The target was a polyhydroxyalkanoic acid system family protein from an unclassified Sphingomonas.

Target sequence: MTEPIRIDLPHQLGTAGARARVDGAMADIERRLPAAKLADRRWAGDTLFVTVEMMGQKLATRADIHDSRVHLEIELPAILALFASRIREKIAKEGPKLLA

Starting nanobody, numbered sequentially along the chain: EVQLVESGGGLVQPGGSLRLSCAASGFTVRDYPIAWFRQAPGKEREGVSGINAREGAIYYADSVKGRFTISSDNAKNTVYLQMNSLRPEDTAVYYCARLELSLGIFSFTLRATYWGKGTLVTVSS

Folding the sequences together gives this model.
């Protein structure tokens, strides 16, 4: 089993604001990535679980919403795990823009 | 000039072992993921194992996990594939390749941009 990417994204929205922004971002992902599908999307308390399906790959994602940060855990398909640092860097760069 | 040269292939009996080497020049193996692929007669090329030496990330296909071990020697700029408990279905030409991932705004592309010419592994009685 491949170790998931773990990253914290800071924000100043509070828990309710960040949760709303994350919900909006999910809709934007499907619009901007027409080959992508969001499967198994569900909330459990302040945790979002979603699987992003794209090009035959499944990325199981967990987002824990906190007052000043969102904790992400992303399971990468086996060969993409070789690029975990680059994917982490891309998320760290682009993720806060979604929460600004 | 980027080059990858495989060596270590040969004929071996079932249950035997071989160690393949992928010697790189023109780039540092620590800086790029390197993967082994194989192609058996009449089949498509398939991924076998890969390593990102900078981060210690390693991938194995399910069919070889527990039997094959990938490693790197950064001082020799070489990636190795230790193949144990070989089976007739492991017979193939084995290639090493340098992988690249291109990340766009709404896309990603995984490519093997440089390949070696391959080394033949035959597992047969």

All structures and binding outcomes described here were predicted by computer, and none was measured.

## Design 1: Y59D

Aspartate replaced the binder's Y59, a CDR2 residue that lay against target A78, I79 and L82. Predicted affinity fell, and the starting sequence remained the baseline. The variant could not be placed reliably on the target. A short, charged side chain was probably a poor substitute for an aromatic ring on this nonpolar patch.

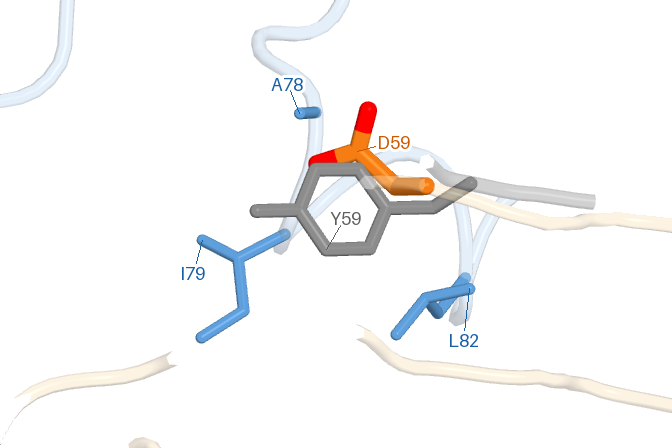
Y59D beside target A78, I79 and L82, with the old side chain in gray, the new one in orange and target residues in blue. Dashes in these pictures mark polar contacts in a single prediction; the text follows the consensus of the predictions, so the two can differ.

## Design 2: L101E

In CDR3, binder L101 touched target F83 and I87 and was changed to glutamate. This was predicted to diminish binding, so leucine stayed. No dependable binding geometry emerged, perhaps because a carboxylate would have to shed water against two hydrophobic side chains that offered it no polar partner.

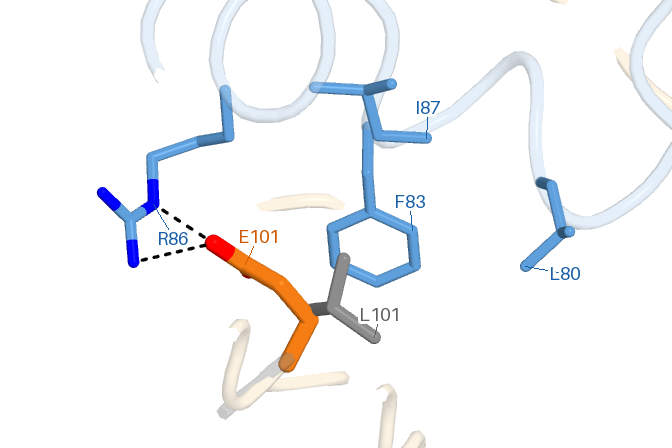
L101E with target L80, F83, R86 and I87.

## Design 3: L103R/L110F

Two CDR3 leucines were replaced together: L103, which rested on target R86 and K90, and L110, which met target I79 and F83. Predicted affinity was about the same, and neither replacement was kept.

Binder R103 only grazed target K90, while F110 retained the old contacts and added target L80. The backbone of binder G104 and S107 gained hydrogen bonds to target K90, and binder I105 reached target E94. Gains and losses may have cancelled, but the two replacements could not be judged separately.

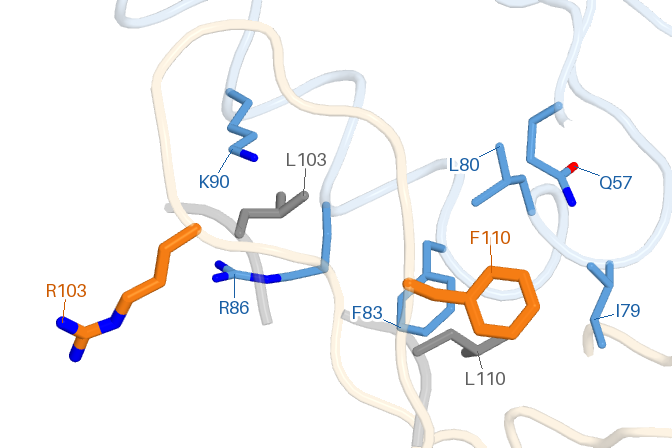
L103R/L110F with target Q57, I79, L80, F83, R86 and K90.

## Design 4: L101R

Arginine took the place of binder L101, next to target F83 and I87. The result was a predicted loss, and the baseline stood. The complex was too uncertain for contacts to be read. Since both charges had now fared poorly here, the position seemed to need a nonpolar side chain.

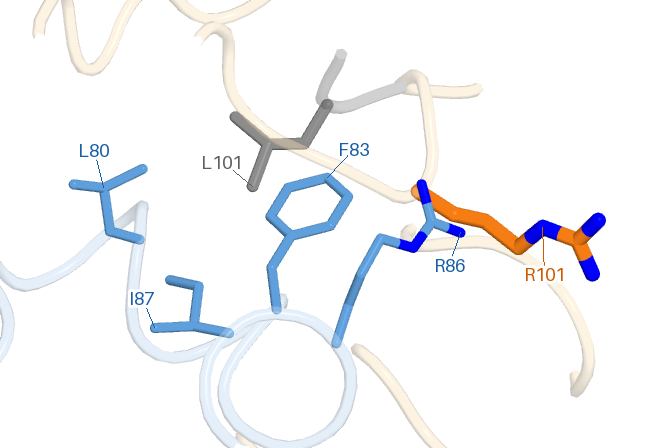
L101R laid onto the baseline's pose, with target L80, F83, R86 and I87.

## Design 5: G50R/S107G

This design put arginine at G50 in CDR2, which just brushed target L82, and glycine at S107 in CDR3, which had a similarly faint contact with target L33. The modelled interface deteriorated, and both were dropped. The binder found no well-defined position. Arginine may have crowded target L82, or glycine may have loosened CDR3.

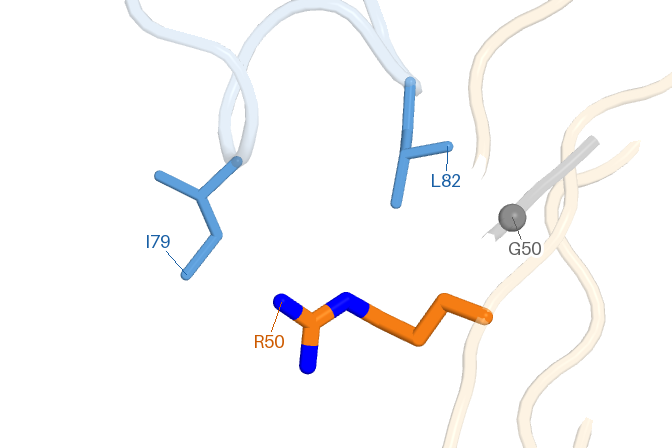
G50R with target I79 and L82.

## Design 6: P33L/S107Q

The binder's P33, in CDR1 against target L82 and F83, became leucine, while S107, at the edge of target L33, became glutamine. Together they were predicted to diminish binding and were not retained. There was no trustworthy arrangement to inspect. Leucine might have been too long for the space proline occupied, although the glutamine could also have been responsible.

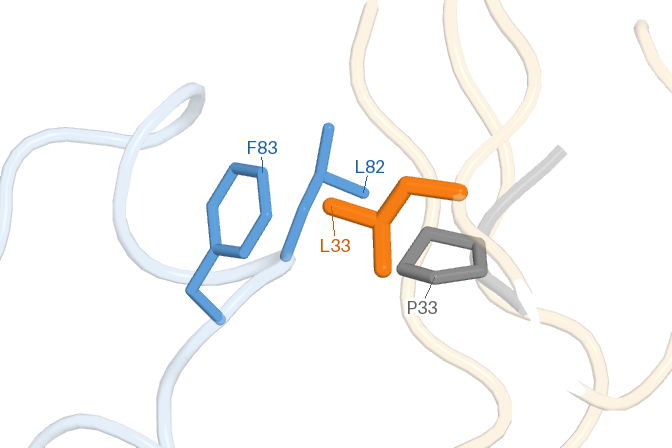
P33L with target L82 and F83.

## Design 7: G50A

Alanine added a methyl group at binder G50, which had only marginal contact with target L82. Predicted affinity rose, and G50A entered the baseline.

A50 now sat against target L82, suggesting that the methyl filled a small hydrophobic gap. Other contacts shifted too: binder E55 gained target A84, and binder A57 gained target A81. Meanwhile, binder Y59 lost target A78 and L82, and binder L99 lost target I79.

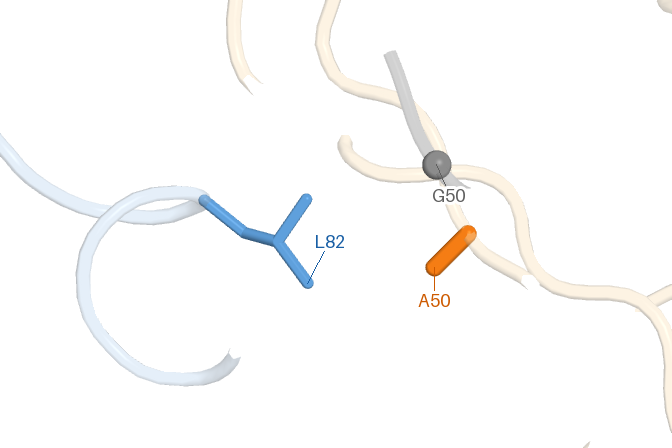
G50A with target L82.

## Design 8: A50G/E55S

Binder A50, in contact with target L82, reverted to glycine, and E55 in CDR2 became serine. The glutamate had touched target A84 and S85, hydrogen bonding to both the side chain and backbone of S85. The pair gave a predicted loss, leaving the baseline as it was.

S55 had no stable partner, and G50 again scarcely reached target L82. Binder Y59 recovered target A78 and L82, and binder L99 gained target F83, but binder A57 lost target A81. Removing the methyl and the hydrogen bonds could each have contributed.

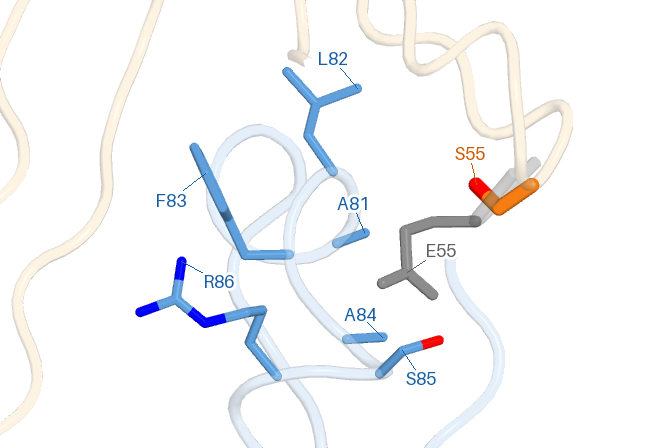
E55S with the target stretch from A81 to R86.

## Design 9: E55V

Binder E55, the hydrogen-bonding partner of target S85, was changed to valine with A50 left in place. Predicted affinity declined, so glutamate was retained. V55 made only glancing contact with target A81, L82 and S85. It probably lacked both the reach and the hydrogen-bond acceptors that suited this spot.

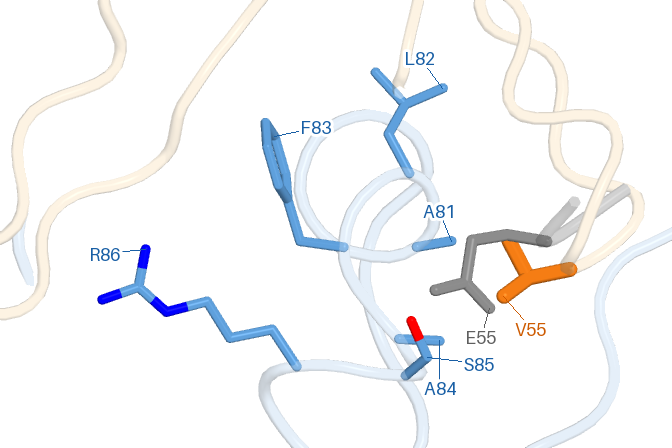
E55V with target residues A81 through R86, including S85.

## Design 10: N52F/F106W

Phenylalanine replaced N52 in CDR2, which touched target L82 and hydrogen bonded to its backbone. Tryptophan replaced F106 in CDR3, which leaned on target L33. The modelled interface deteriorated sharply, and the design was set aside.

No reliable complex was obtained. Phenylalanine could not supply asparagine's side-chain hydrogen bond, and both replacements added bulk, so either might have disrupted the fit.

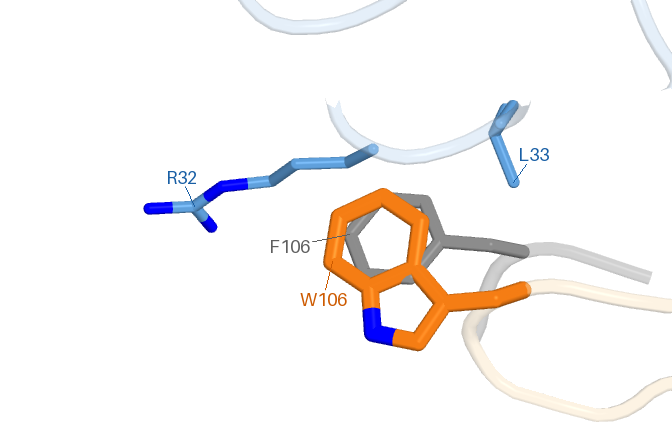
F106W with target R32 and L33.

## Design 11: A50I

The binder's A50, nestled against target L82, was enlarged to isoleucine. A large predicted loss followed, and alanine stayed. The binder's placement became uncertain. Taken with the glycine and arginine designs, this suggested a gap with room for a methyl group and little more.

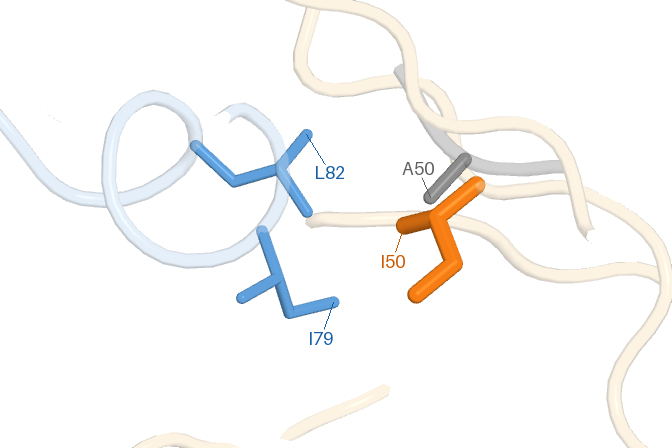
A50I with target I79 and L82.

## Design 12: P33V

Valine was tried at binder P33, which contacted target L82 and F83. Predicted binding was essentially unchanged, and the baseline kept proline.

V33 touched the same residues. Binder Y59 regained target L82, while binder E55 lost its packing against target A84 and S85, and binder A57 lost target A81. Valine was apparently close enough to proline in size to do the same job.

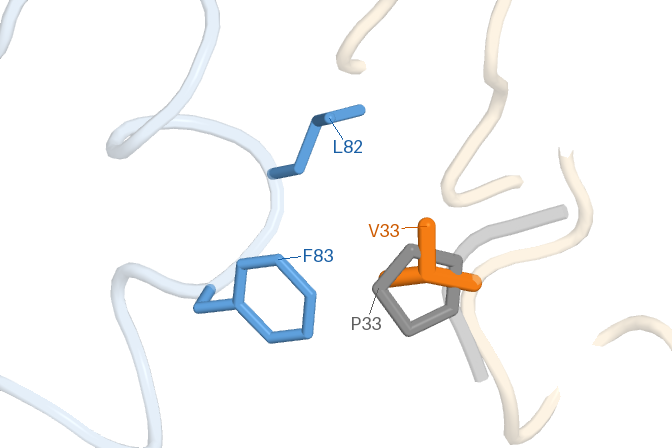
P33V with target L82 and F83.

## Design 13: E55F

Phenylalanine replaced binder E55, which lay along target A84 and S85 and hydrogen bonded to the latter. The replacement was predicted to diminish binding and was discarded. The ring still rested on target S85 but formed no hydrogen bonds. As with serine and valine, the likely cost was the loss of a polar group able to reach that residue.

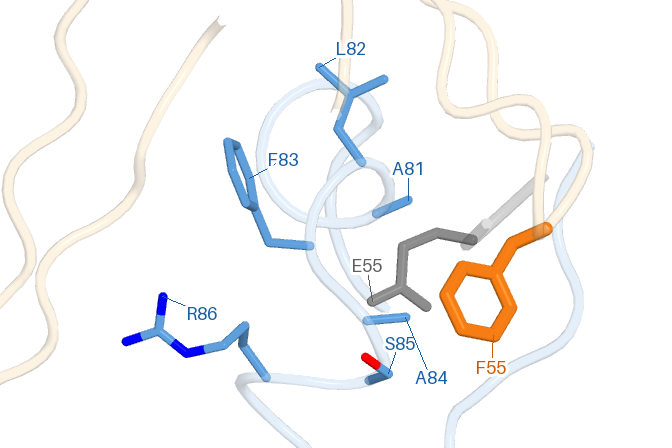
E55F with the target segment from A81 to R86.

## Design 14: G104D

In CDR3, G104 had only a faint contact with target K90 and was changed to aspartate. Predicted affinity held steady, and the replacement was not carried forward. D104 likewise only skimmed the lysine, with no salt bridge evident. The new charge probably remained in solvent, where it would matter little.

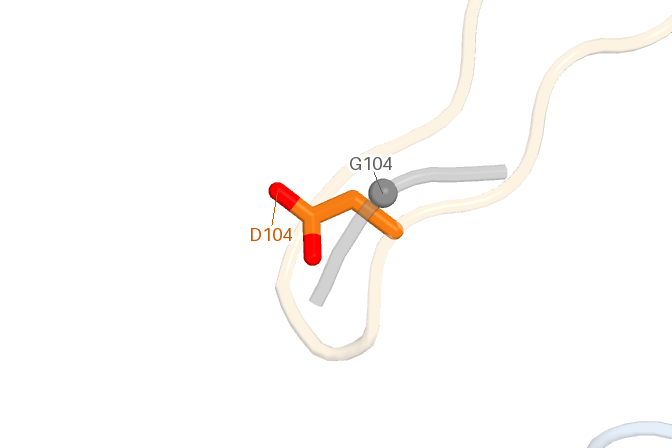
G104D, with no target residue close enough to be drawn.

## Design 15: L101W

Tryptophan replaced binder L101, whose side chain met target F83 and I87 and whose backbone hydrogen bonded to target R86. The modelled interface deteriorated, so the baseline was unchanged.

W101 preserved those interactions and also pressed against target R86, while binder L103 lost its contact with that arginine. The contacts alone did not clearly explain the result, though the large ring may have fitted less comfortably.

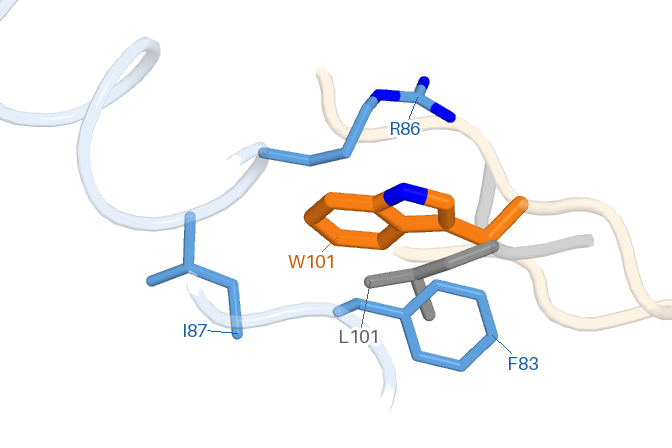
L101W with target F83, R86 and I87.

## Design 16: L101F

A smaller aromatic residue, phenylalanine, was placed at binder L101, beside target F83, R86 and I87. Predicted affinity fell, and leucine remained.

F101 touched target F83 and I87 but lacked the backbone hydrogen bond to R86. Binder P33 also lost target L82, and binder L103 lost target R86. Hydrophobicity seemed insufficient here, with an aliphatic shape fitting better than a flat ring.

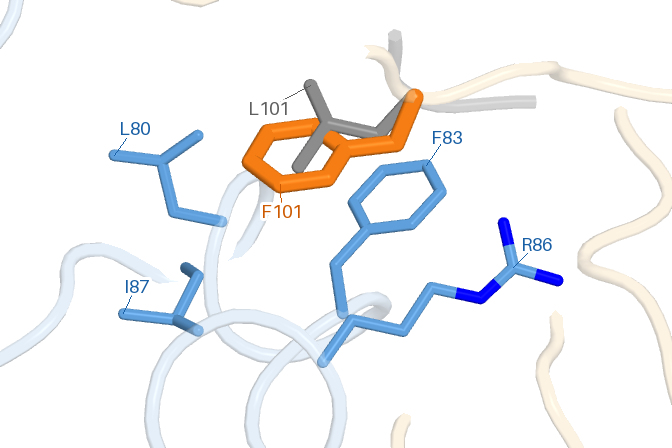
L101F with target L80, F83, R86 and I87.

## Design 17: Y59L/L101Y

Binder Y59, which touched target I79 in this baseline, became leucine. Binder L101, against target F83 and I87 and backbone-bonded to R86, became tyrosine. The predicted loss was large, and neither was adopted.

The binding geometry could not be resolved. Tyrosine may have shared the difficulty of the other rings at position 101, and removing the ring at 59 may have added to it.

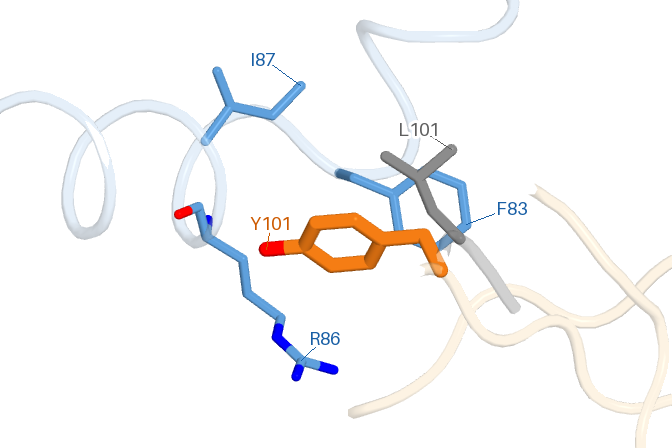
L101Y with target F83, R86 and I87.

## Design 18: F108Y

Tyrosine added a hydroxyl to F108 in CDR3, which lay among target M54, M55 and L80. This was predicted to boost binding, and F108Y joined G50A in the baseline.

Y108 kept target M55 and L80 and exchanged M54 for Q57. Binder F106 gained target A36, while binder L103 lost target R86. The hydroxyl may have suited the polar glutamine while the ring kept its nonpolar neighbours, although no new hydrogen bond appeared.

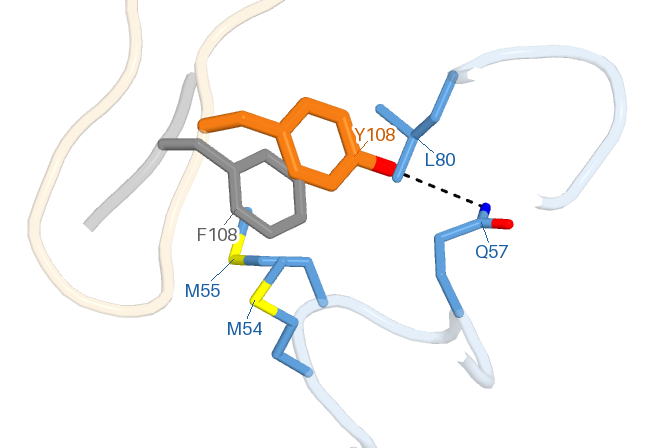
F108Y with target M54, M55, Q57 and L80.

## Design 19: P33T/L101I

Threonine replaced binder P33, which touched target L82 and F83. Isoleucine replaced binder L101, which now contacted target F83 and hydrogen bonded through its backbone to R86. The modelled interface improved, and both were kept.

T33 retained proline's contacts and added a hydrogen bond to the backbone of target L82. I101 stayed against target F83 without the bond to R86. Binder E55, Y59 and L99 gained target L82, A78 and F83, respectively. Because similarly shaped valine had been neutral at 33, threonine's hydroxyl was a plausible contributor, but neither replacement was tested alone.

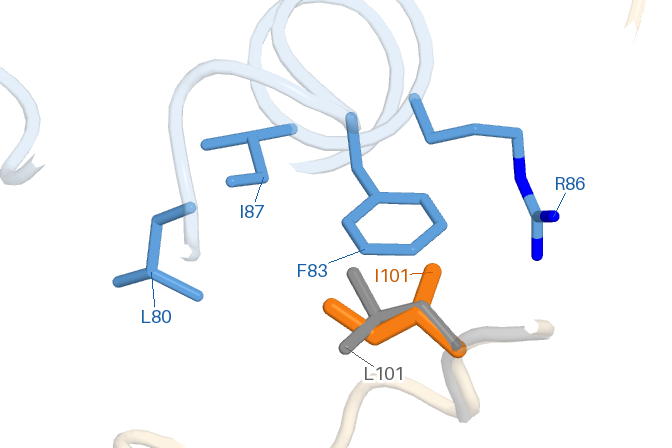
L101I with target L80, F83, R86 and I87.

## The final design and what the target favored

The best design carried P33T/G50A/L101I/F108Y. Its predicted binding was far better than that of the starting nanobody, and its interface was modelled with confidence.

Final sequence: EVQLVESGGGLVQPGGSLRLSCAASGFTVRDYTIAWFRQAPGKEREGVSAINAREGAIYYADSVKGRFTISSDNAKNTVYLQMNSLRPEDTAVYYCARLEISLGIFSYTLRATYWGKGTLVTVSS

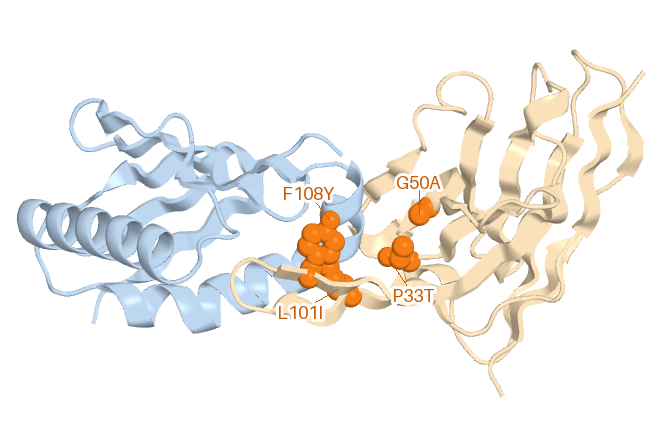
The whole final complex, with the target in pale blue, the binder in pale orange and side chains that differ from the start as orange spheres.

The predictions favored a binder that closely covered the target's hydrophobic helical surface around I79, L82 and F83. Alanine suited the tight space at binder position 50, and A57 and Y59 covered neighbouring nonpolar residues. Binder L99, I101 and L110 gathered around target F83, with leucine or isoleucine preferred at 101. Binder F106 lay against target I29, L33, A36, V52 and M54, and tyrosine was favored over phenylalanine at 108, beside target Q57.

The favored polar residues had specific partners: binder T33 and N52 hydrogen bonded to the backbone of target L82, and binder E55 to target S85. Designs that added charge at binder 103 or 104 brought no predicted gain.

The predictions argued against side chains larger than alanine at binder 50, charges or aromatic rings at 101, aspartate at 59, and giving up the glutamate at 55. Leucine at 33 or 59, phenylalanine at 52, tryptophan at 106 and replacements at 107 also warranted caution, though each was tried only as part of a pair.